The target was an EthD domain-containing protein from Polyporaceae.

Target sequence: MSAAATPTSKTAPDFRKDRVRVCGLMAKKQGVTDEEFSRHWREVHGPLFEGMEITKKNILLYEQHHYITAFDEGVAALGFDVVQYRGIAVFEAQSYEKIFEVFQSEEYKRIVLPDEANFIERSKTGFVAGDIVTFLKK

Starting minibinder: MTEEQRIAKRLEASREQLQSMLESLETKVPRARRRATGEEARKYVAQAAEVLEGQIEAARRYIAELERELREARRRSRS

Computed backbone of the complex, before any changes:
Amino acid sequence: MSAAATPTSKTAPDFRKDRVRVCGLMAKKQGVTDEEFSRHWREVHGPLFEGMEITKKNILLYEQHHYITAFDEGVAALGFDVVQYRGIAVFEAQSYEKIFEVFQSEEYKRIVLPDEANFIERSKTGFVAGDIVTFLKK
Amino acid sequence: MTEEQRIAKRLEASREQLQSMLESLETKVPRARRRATGEEARKYVAQAAEVLEGQIEAARRYIAELERELREARRRSRS
Repeated sequence: MSAAATPTSKTAPDFRKDRVRVCGLMAKKQGVTDEEFSRHWREVHGPLFEGMEITKKNILLYEQHHYITAFDEGVAALGFDVVQYRGIAVFEAQSYEKIFEVFQSEEYKRIVLPDEANFIERSKTGFVAGDIVTFLKK
Repeated sequence: MTEEQRIAKRLEASREQLQSMLESLETKVPRARRRATGEEARKYVAQAAEVLEGQIEAARRYIAELERELREARRRSRS
């Protein structure tokens, strides 16, 4: 019997273990235009969120993905659904507990929560958590 | 918009936000507790309920501040 090692290969990468990710699927309030939503989110809300000390302590990545609504008709023409969310807020941290701490914090409740009322439709905004697999990274 | 109008608009928005949170506490949290199976799901429902309760209290405080500011803005307009 040969002593040569039998090669094995992994067909997919493992789930990442170094962090968790939560995404907010942001719905805009009625009466707010897509442009108003995007501008306020980027220029007002984002700095409020990033500026909290609890954010700096707990959050490894905070990104905003602003939907380009000009693509919506092309997406529909391709036969895909056009979603009503206007963006994705991406939060990464070492644990879900560290993300919960942000939203429980006095800073969030004083600074960010009141601003959400200005432009976000809370009842239609979604939040998702999931494991991460990275297939390609350049 | 005048200062009074700006405060009134923020107050309306904050009351709508609070109403949405109260509806969740009254209906969605109890339903989630009944539907959660296993310790992990029950843990996250409990954590979410705690977050919601804290945010409701903060929203009530913020609304009270806005109501005070609105009264003051109205008084300044009359004097």

All structures and changes in binding described here were computed predictions, not measurements.

Round 1 changed binder Tyr44 to Arg and Tyr62 to Phe, both in helix 2, where they had rested on target Phe100 and Pro114, respectively. Following these replacements, the binder was predicted to bind more weakly than the starting design, which remained the reference. Phe62 kept its contact, but Arg44 traded target Phe100 for a salt bridge with target Glu97, perhaps a poor exchange for aromatic packing.

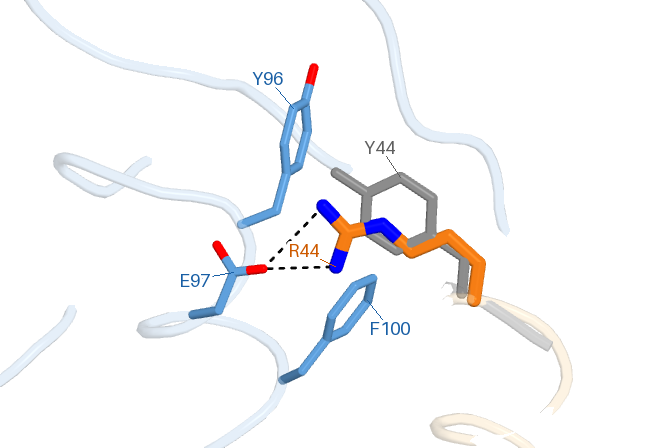
Tyr44 to Arg beside target Tyr96, Glu97 and Phe100, with the old side chain gray, the new one orange and target residues blue. Only one of the repeated predictions is pictured each time, with dashes for its possible hydrogen bonds; the text counts only contacts that most of the models share.

Round 2 changed Gln17 to Glu and Lys43 to Arg. Gln17, in helix 1, had touched target Leu113 and Ala117, hydrogen-bonding to the former's backbone; Lys43 had paired with target Glu97. As a result of the changes, predicted affinity fell sharply. Arg43 made no lasting contact. Glu17 paired with target Arg122 but approached target Glu116, suggesting charge repulsion.

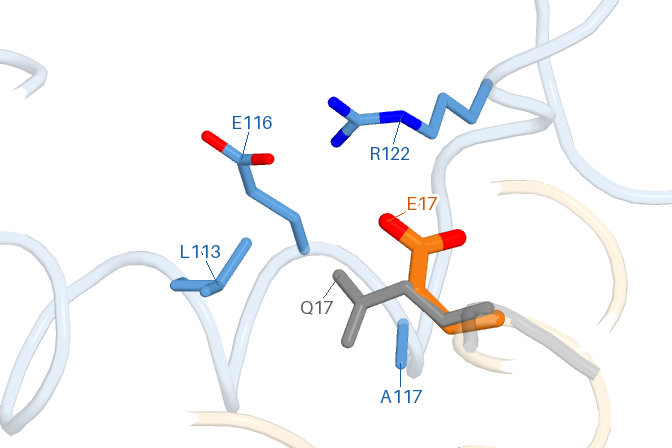
Gln17 to Glu near target Glu116 and Arg122.

Round 3 changed Gln47 to Asn and Tyr62 to Trp, residues that had contacted target Phe100 and Pro114. The pair was annotated as strongly affinity-reducing in the prediction. Trp62 still met target Pro114, whereas Asn47, probably too short, lost its contact.

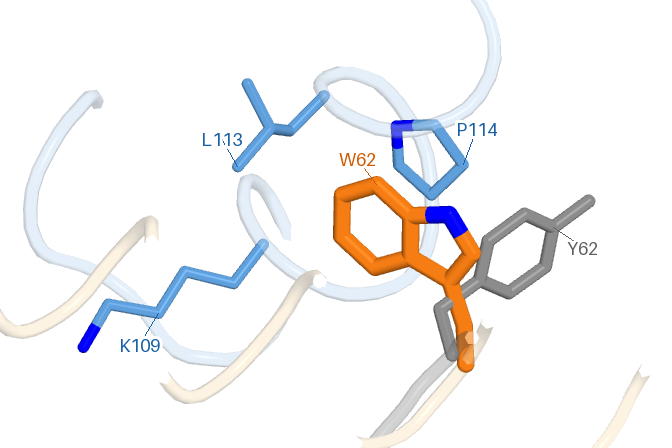
Tyr62 to Trp beside target Pro114.

Round 4 combined Gln17 to Ile, beside target Leu113 and Ala117, with Val51 to Ser, against target Phe100, Phe103 and Gln104. Of reference and variant, the better predicted binder was by far the reference. The variant could not be placed reliably; losing a hydrogen bond and nonpolar packing together was one possible cause.

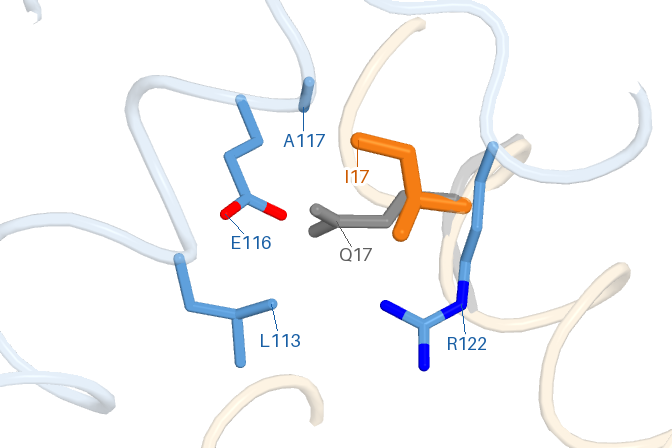
Gln17 to Ile, overlaid on the reference pose, near target Leu113 and Ala117.

Round 5 changed Ala13 to Leu and Ala58 to Phe. The alanines had sat against target Ala117 and Lys109. Following these replacements, modelled binding was much weaker. Leu13 only grazed the target, and Phe58 reached target Lys109 and Arg110, while binder Gln55 lost target Tyr108. The added bulk may have disturbed a close fit.

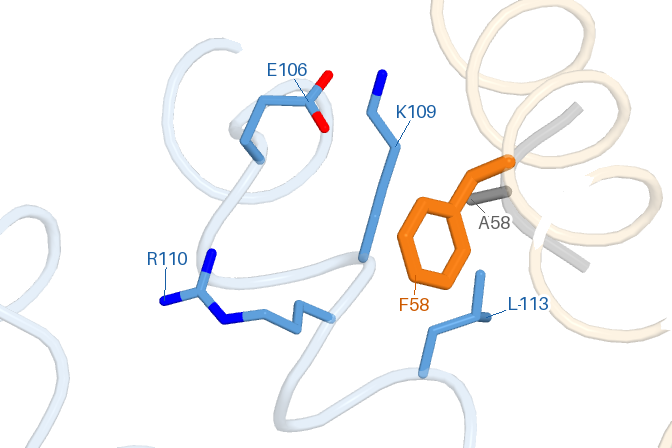
Ala58 to Phe beside target Lys109 and Arg110.

Round 6 changed Gln17 to Tyr, at the backbone bond to target Leu113, and Glu50 to Lys, which had brushed target Gln104. As a result, predicted affinity increased, and the variant became the reference. Tyr17 lay across target Leu113, Glu116, Ala117, Ile120 and Arg122 and hydrogen-bonded to that glutamate. A ring with a polar tip plausibly suited this mixed surface. Lys50 had no stable partner, but the two effects were not separated.

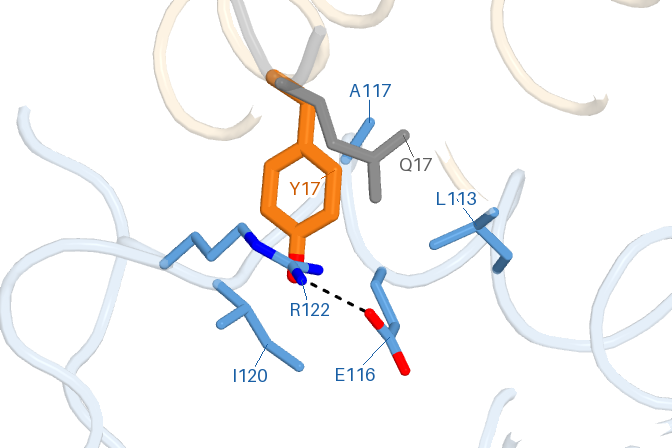
Gln17 to Tyr among target Leu113, Glu116, Ala117, Ile120 and Arg122.

Round 7 changed Tyr17 to Phe, Lys43 to Arg and Tyr62 to His. The old residues had, respectively, bonded to target Glu116, grazed target Glu97 and covered target Pro114. The computed annotation was affinity-reducing. Phe17 lost the hydrogen bond along with target Leu113 and Ile120, hinting that the hydroxyl had positioned the ring. His62 kept its contact, Arg43 had none, and binder Arg61 neared the like charge of target Lys109.

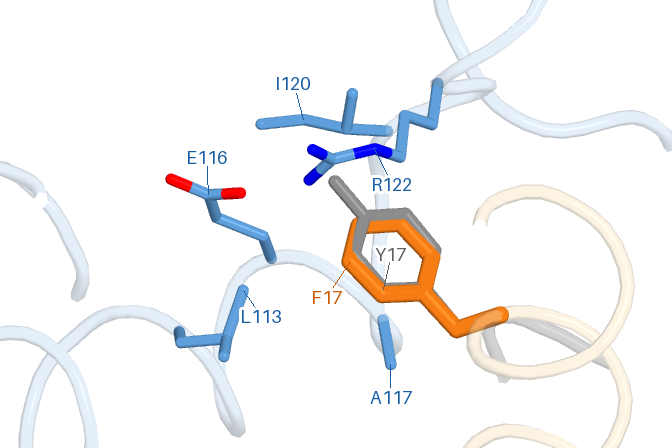
Tyr17 to Phe near target Leu113, Glu116 and Ile120.

Round 8 changed Lys43 to Gly, Tyr44 to Phe and Arg61 to Lys. These had made, in order, a faint contact with target Glu97, packing with target Phe100 and a salt bridge with target Glu106. Of reference and variant, neither was predicted to bind better, so the reference stayed. Phe44 preserved the packing while Gly43 and Lys61 lacked partners, suggesting that those charged contacts were dispensable here.

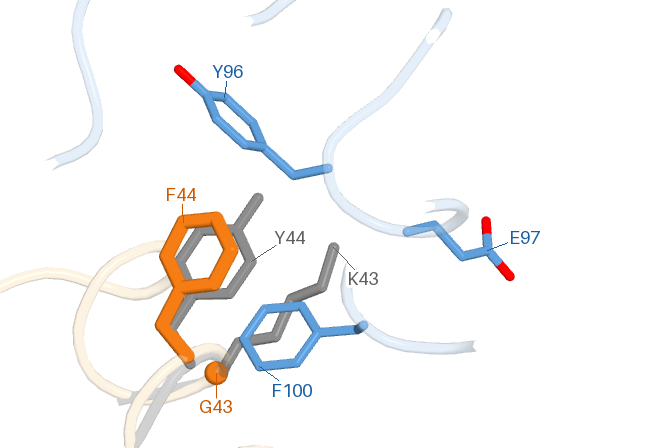
Tyr44 to Phe and Lys43 to Gly beside target Glu97 and Phe100.

Round 9 changed Ser14 to Thr and Gly54 to His, small residues that had skimmed target Ala117 and Lys109. Following these replacements, the binder was expected to bind far more weakly. No dependable complex emerged; there may have been too little room for larger side chains.

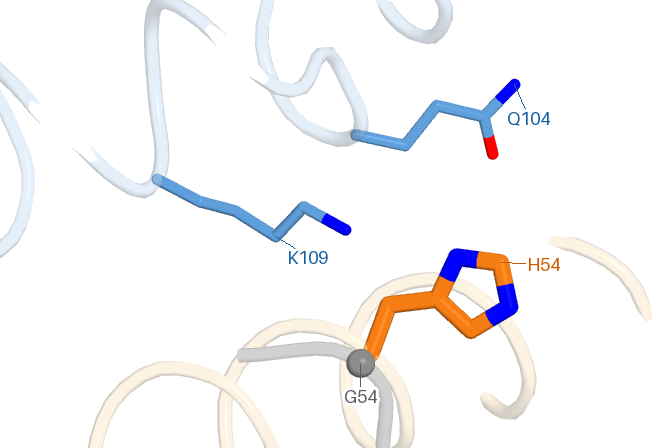
Gly54 to His near target Gln104 and Lys109.

Round 10 changed Arg10 to Phe and Lys43 to His, which had lightly touched target Asn118 and Glu97. Predicted affinity held, and the reference was kept. Phe10 met target Pro114 and Asn118, and His43 stayed marginal. Shifts elsewhere may have cancelled out: binder Ser24, for instance, gained a hydrogen bond to target Arg122 as binder Gln55 lost its own.

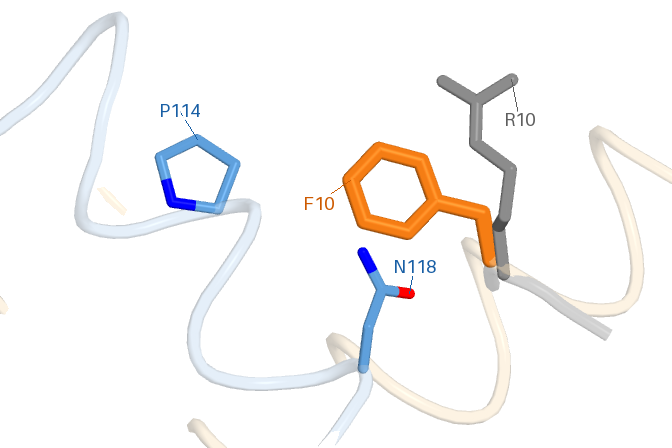
Arg10 to Phe beside target Pro114 and Asn118.

Round 11 changed Tyr17 to Glu, on the patch around target Glu116, and Ala58 to Pro, against target Lys109. The prediction marked the pair as strongly affinity-reducing. The binder's placement was uncertain, but the acid plausibly faced repulsion, and proline could have distorted helix 2.

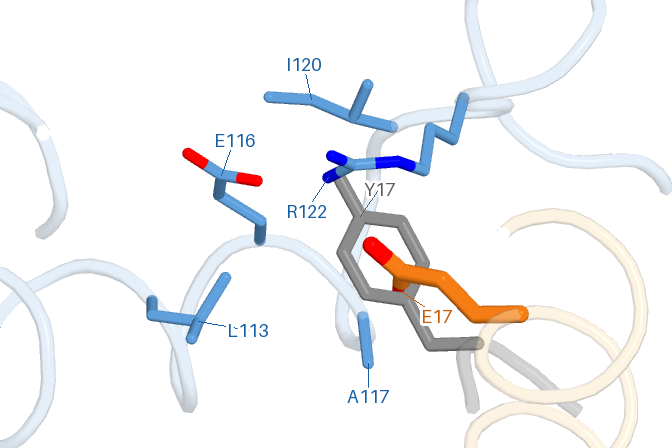
Tyr17 to Glu near target Glu116 and Arg122.

Round 12 changed Ala13 to Thr, Gln55 to Ile and Ala58 to Met. The alanines had touched target Ala117 and Lys109, while Gln55 had hydrogen-bonded to target Arg122 and the backbone of target Phe103. Of the two designs, the reference was much the better predicted binder. No trustworthy arrangement was found, possibly because isoleucine could not supply those bonds or the other replacements crowded the interface.

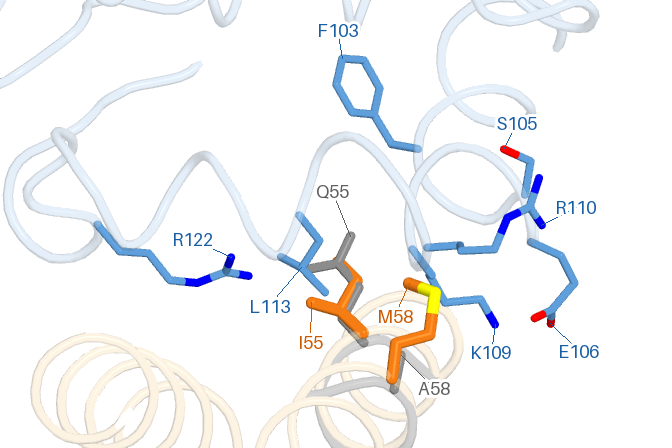
Gln55 to Ile and Ala58 to Met, overlaid on the reference pose, near target Phe103, Lys109 and Arg122.

Round 13 changed Tyr17 to Asp and Gln47 to Thr. The tyrosine had bonded to target Glu116; the glutamine by then only grazed target Phe100 and Gln104. Following these replacements, predicted binding was far weaker. Thr47 leaned on target Phe100, and Asp17 touched target Ala117 and paired with target Lys29, apparently too little to replace the ring's broad coverage.

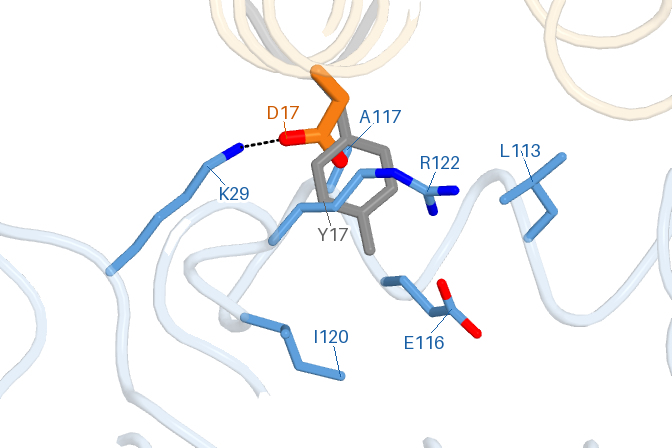
Tyr17 to Asp near target Lys29, Glu116 and Ala117.

Round 14 changed Ala13 to Ile, Glu16 to Lys and Met21 to Arg along helix 1. Their target partners had been Ala117, Lys29 (faintly) and Arg122. As a result of the changes, computed affinity dropped steeply. Contacts could not be assigned, though new positive charges facing target Lys29 and Arg122 were a plausible liability.

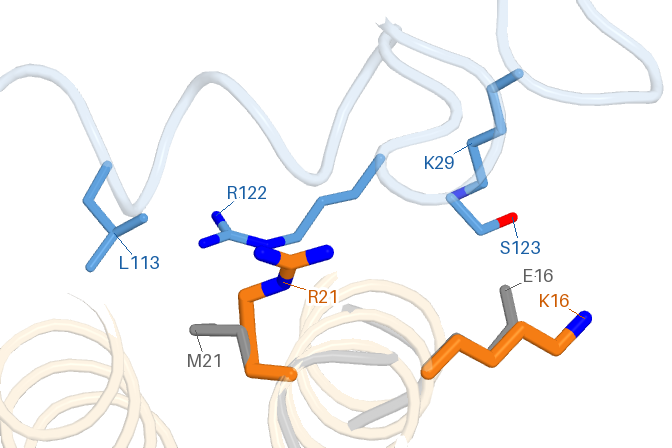
Met21 to Arg and Glu16 to Lys, overlaid on the reference pose, near target Lys29 and Arg122.

Round 15 changed Ser14 to Ala, Tyr44 to Phe and Ala48 to Gly. Ser14 had skimmed target Ala117, Tyr44 had rested on target Phe100, and Ala48 had lacked a partner. The predicted annotation was affinity-enhancing, and all three entered the reference. Phe44 engaged target Tyr96 and Phe100, binder Val51 regained target Phe103, and Ala14 and Gly48 made glancing contacts. Since Phe44 had appeared without a net gain in round 8, the smaller residues may have helped it settle.

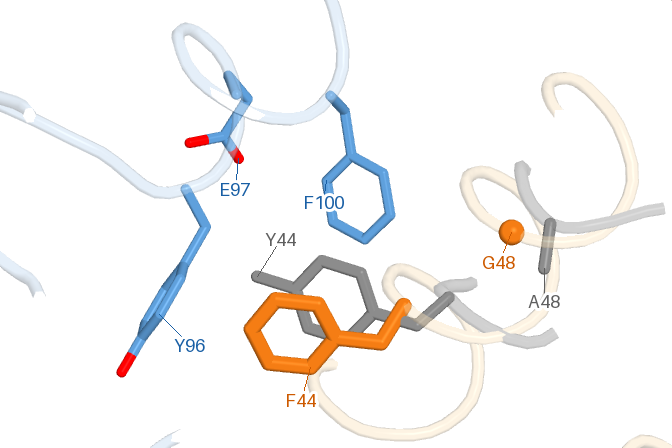
Tyr44 to Phe and Ala48 to Gly beside target Tyr96 and Phe100.

Round 16 changed Met21 to Trp and Lys43 to Asn. Met21 had lain against target Arg122, and Lys43 had again been paired with target Glu97. Between variant and reference, the prediction strongly preferred the reference. Trp21 reached target Leu113 and Arg122, while Asn43 lost the salt bridge. With packing gained and Lys43 dispensable earlier, the contacts did not explain so large a drop.

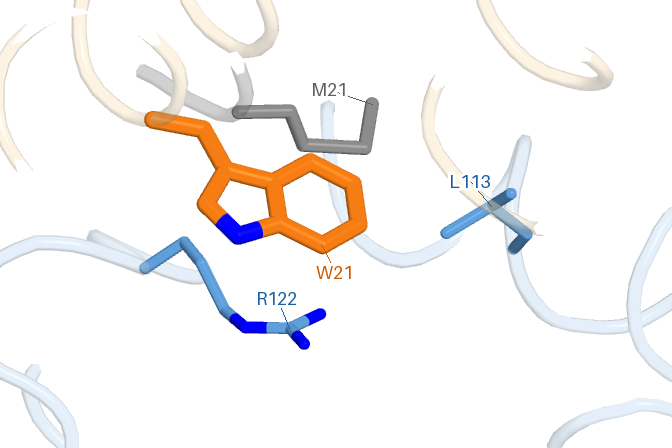
Met21 to Trp beside target Leu113 and Arg122.

Round 17 changed Ala13 to Asn, against target Ala117, and Ala59 to Ser, just reaching target Leu113. Following these replacements, the binder was predicted to bind more strongly and became the reference. Asn13 touched target Lys29, Ala117 and Asn118, hydrogen-bonding to the last, and binder Glu16 recovered its salt bridge with target Lys29. The amide probably suited this polar edge, although the still peripheral Ser59 was not tested separately.

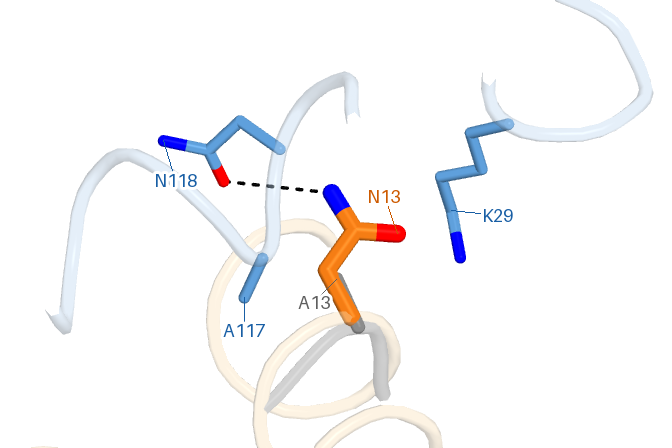
Ala13 to Asn among target Lys29, Ala117 and Asn118.

This last reference was the best design, with a confidently modelled interface and far better predicted binding than the start. It carried Ala13 to Asn, Ser14 to Ala, Gln17 to Tyr, Tyr44 to Phe, Ala48 to Gly, Glu50 to Lys and Ala59 to Ser.

Final sequence: MTEEQRIAKRLENAREYLQSMLESLETKVPRARRRATGEEARKFVAQGAKVLEGQIEASRRYIAELERELREARRRSRS

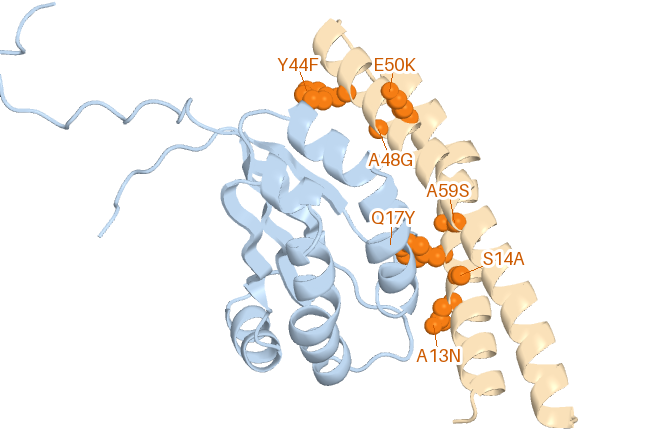
The final complex, with the target pale blue, the binder pale orange and side chains differing from the start as orange spheres.

Because replacements always came in groups, preferences at single positions remained inferences. On binder helix 1, the predictions favored a hydroxyl-bearing ring, Tyr17, spanning target Leu113, Glu116 and Arg122. Around it they favored a small amide at 13 for target Asn118, an acid at 16 for target Lys29, and methionine at 21 against target Arg122. On helix 2, they favored nonpolar Phe44 and Val51 over target Tyr96, Phe100 and Phe103, hydrogen-bonding Gln55 between target Phe103 and Arg122, and Tyr62 on target Pro114, with small residues at binder positions 14, 48, 54 and 58. They disfavored binders carrying an acid at 17, positive charges at 16 and 21, large nonpolar groups at 13, 21 or 58, or proline at 58, and those that gave up Val51 or Gln55.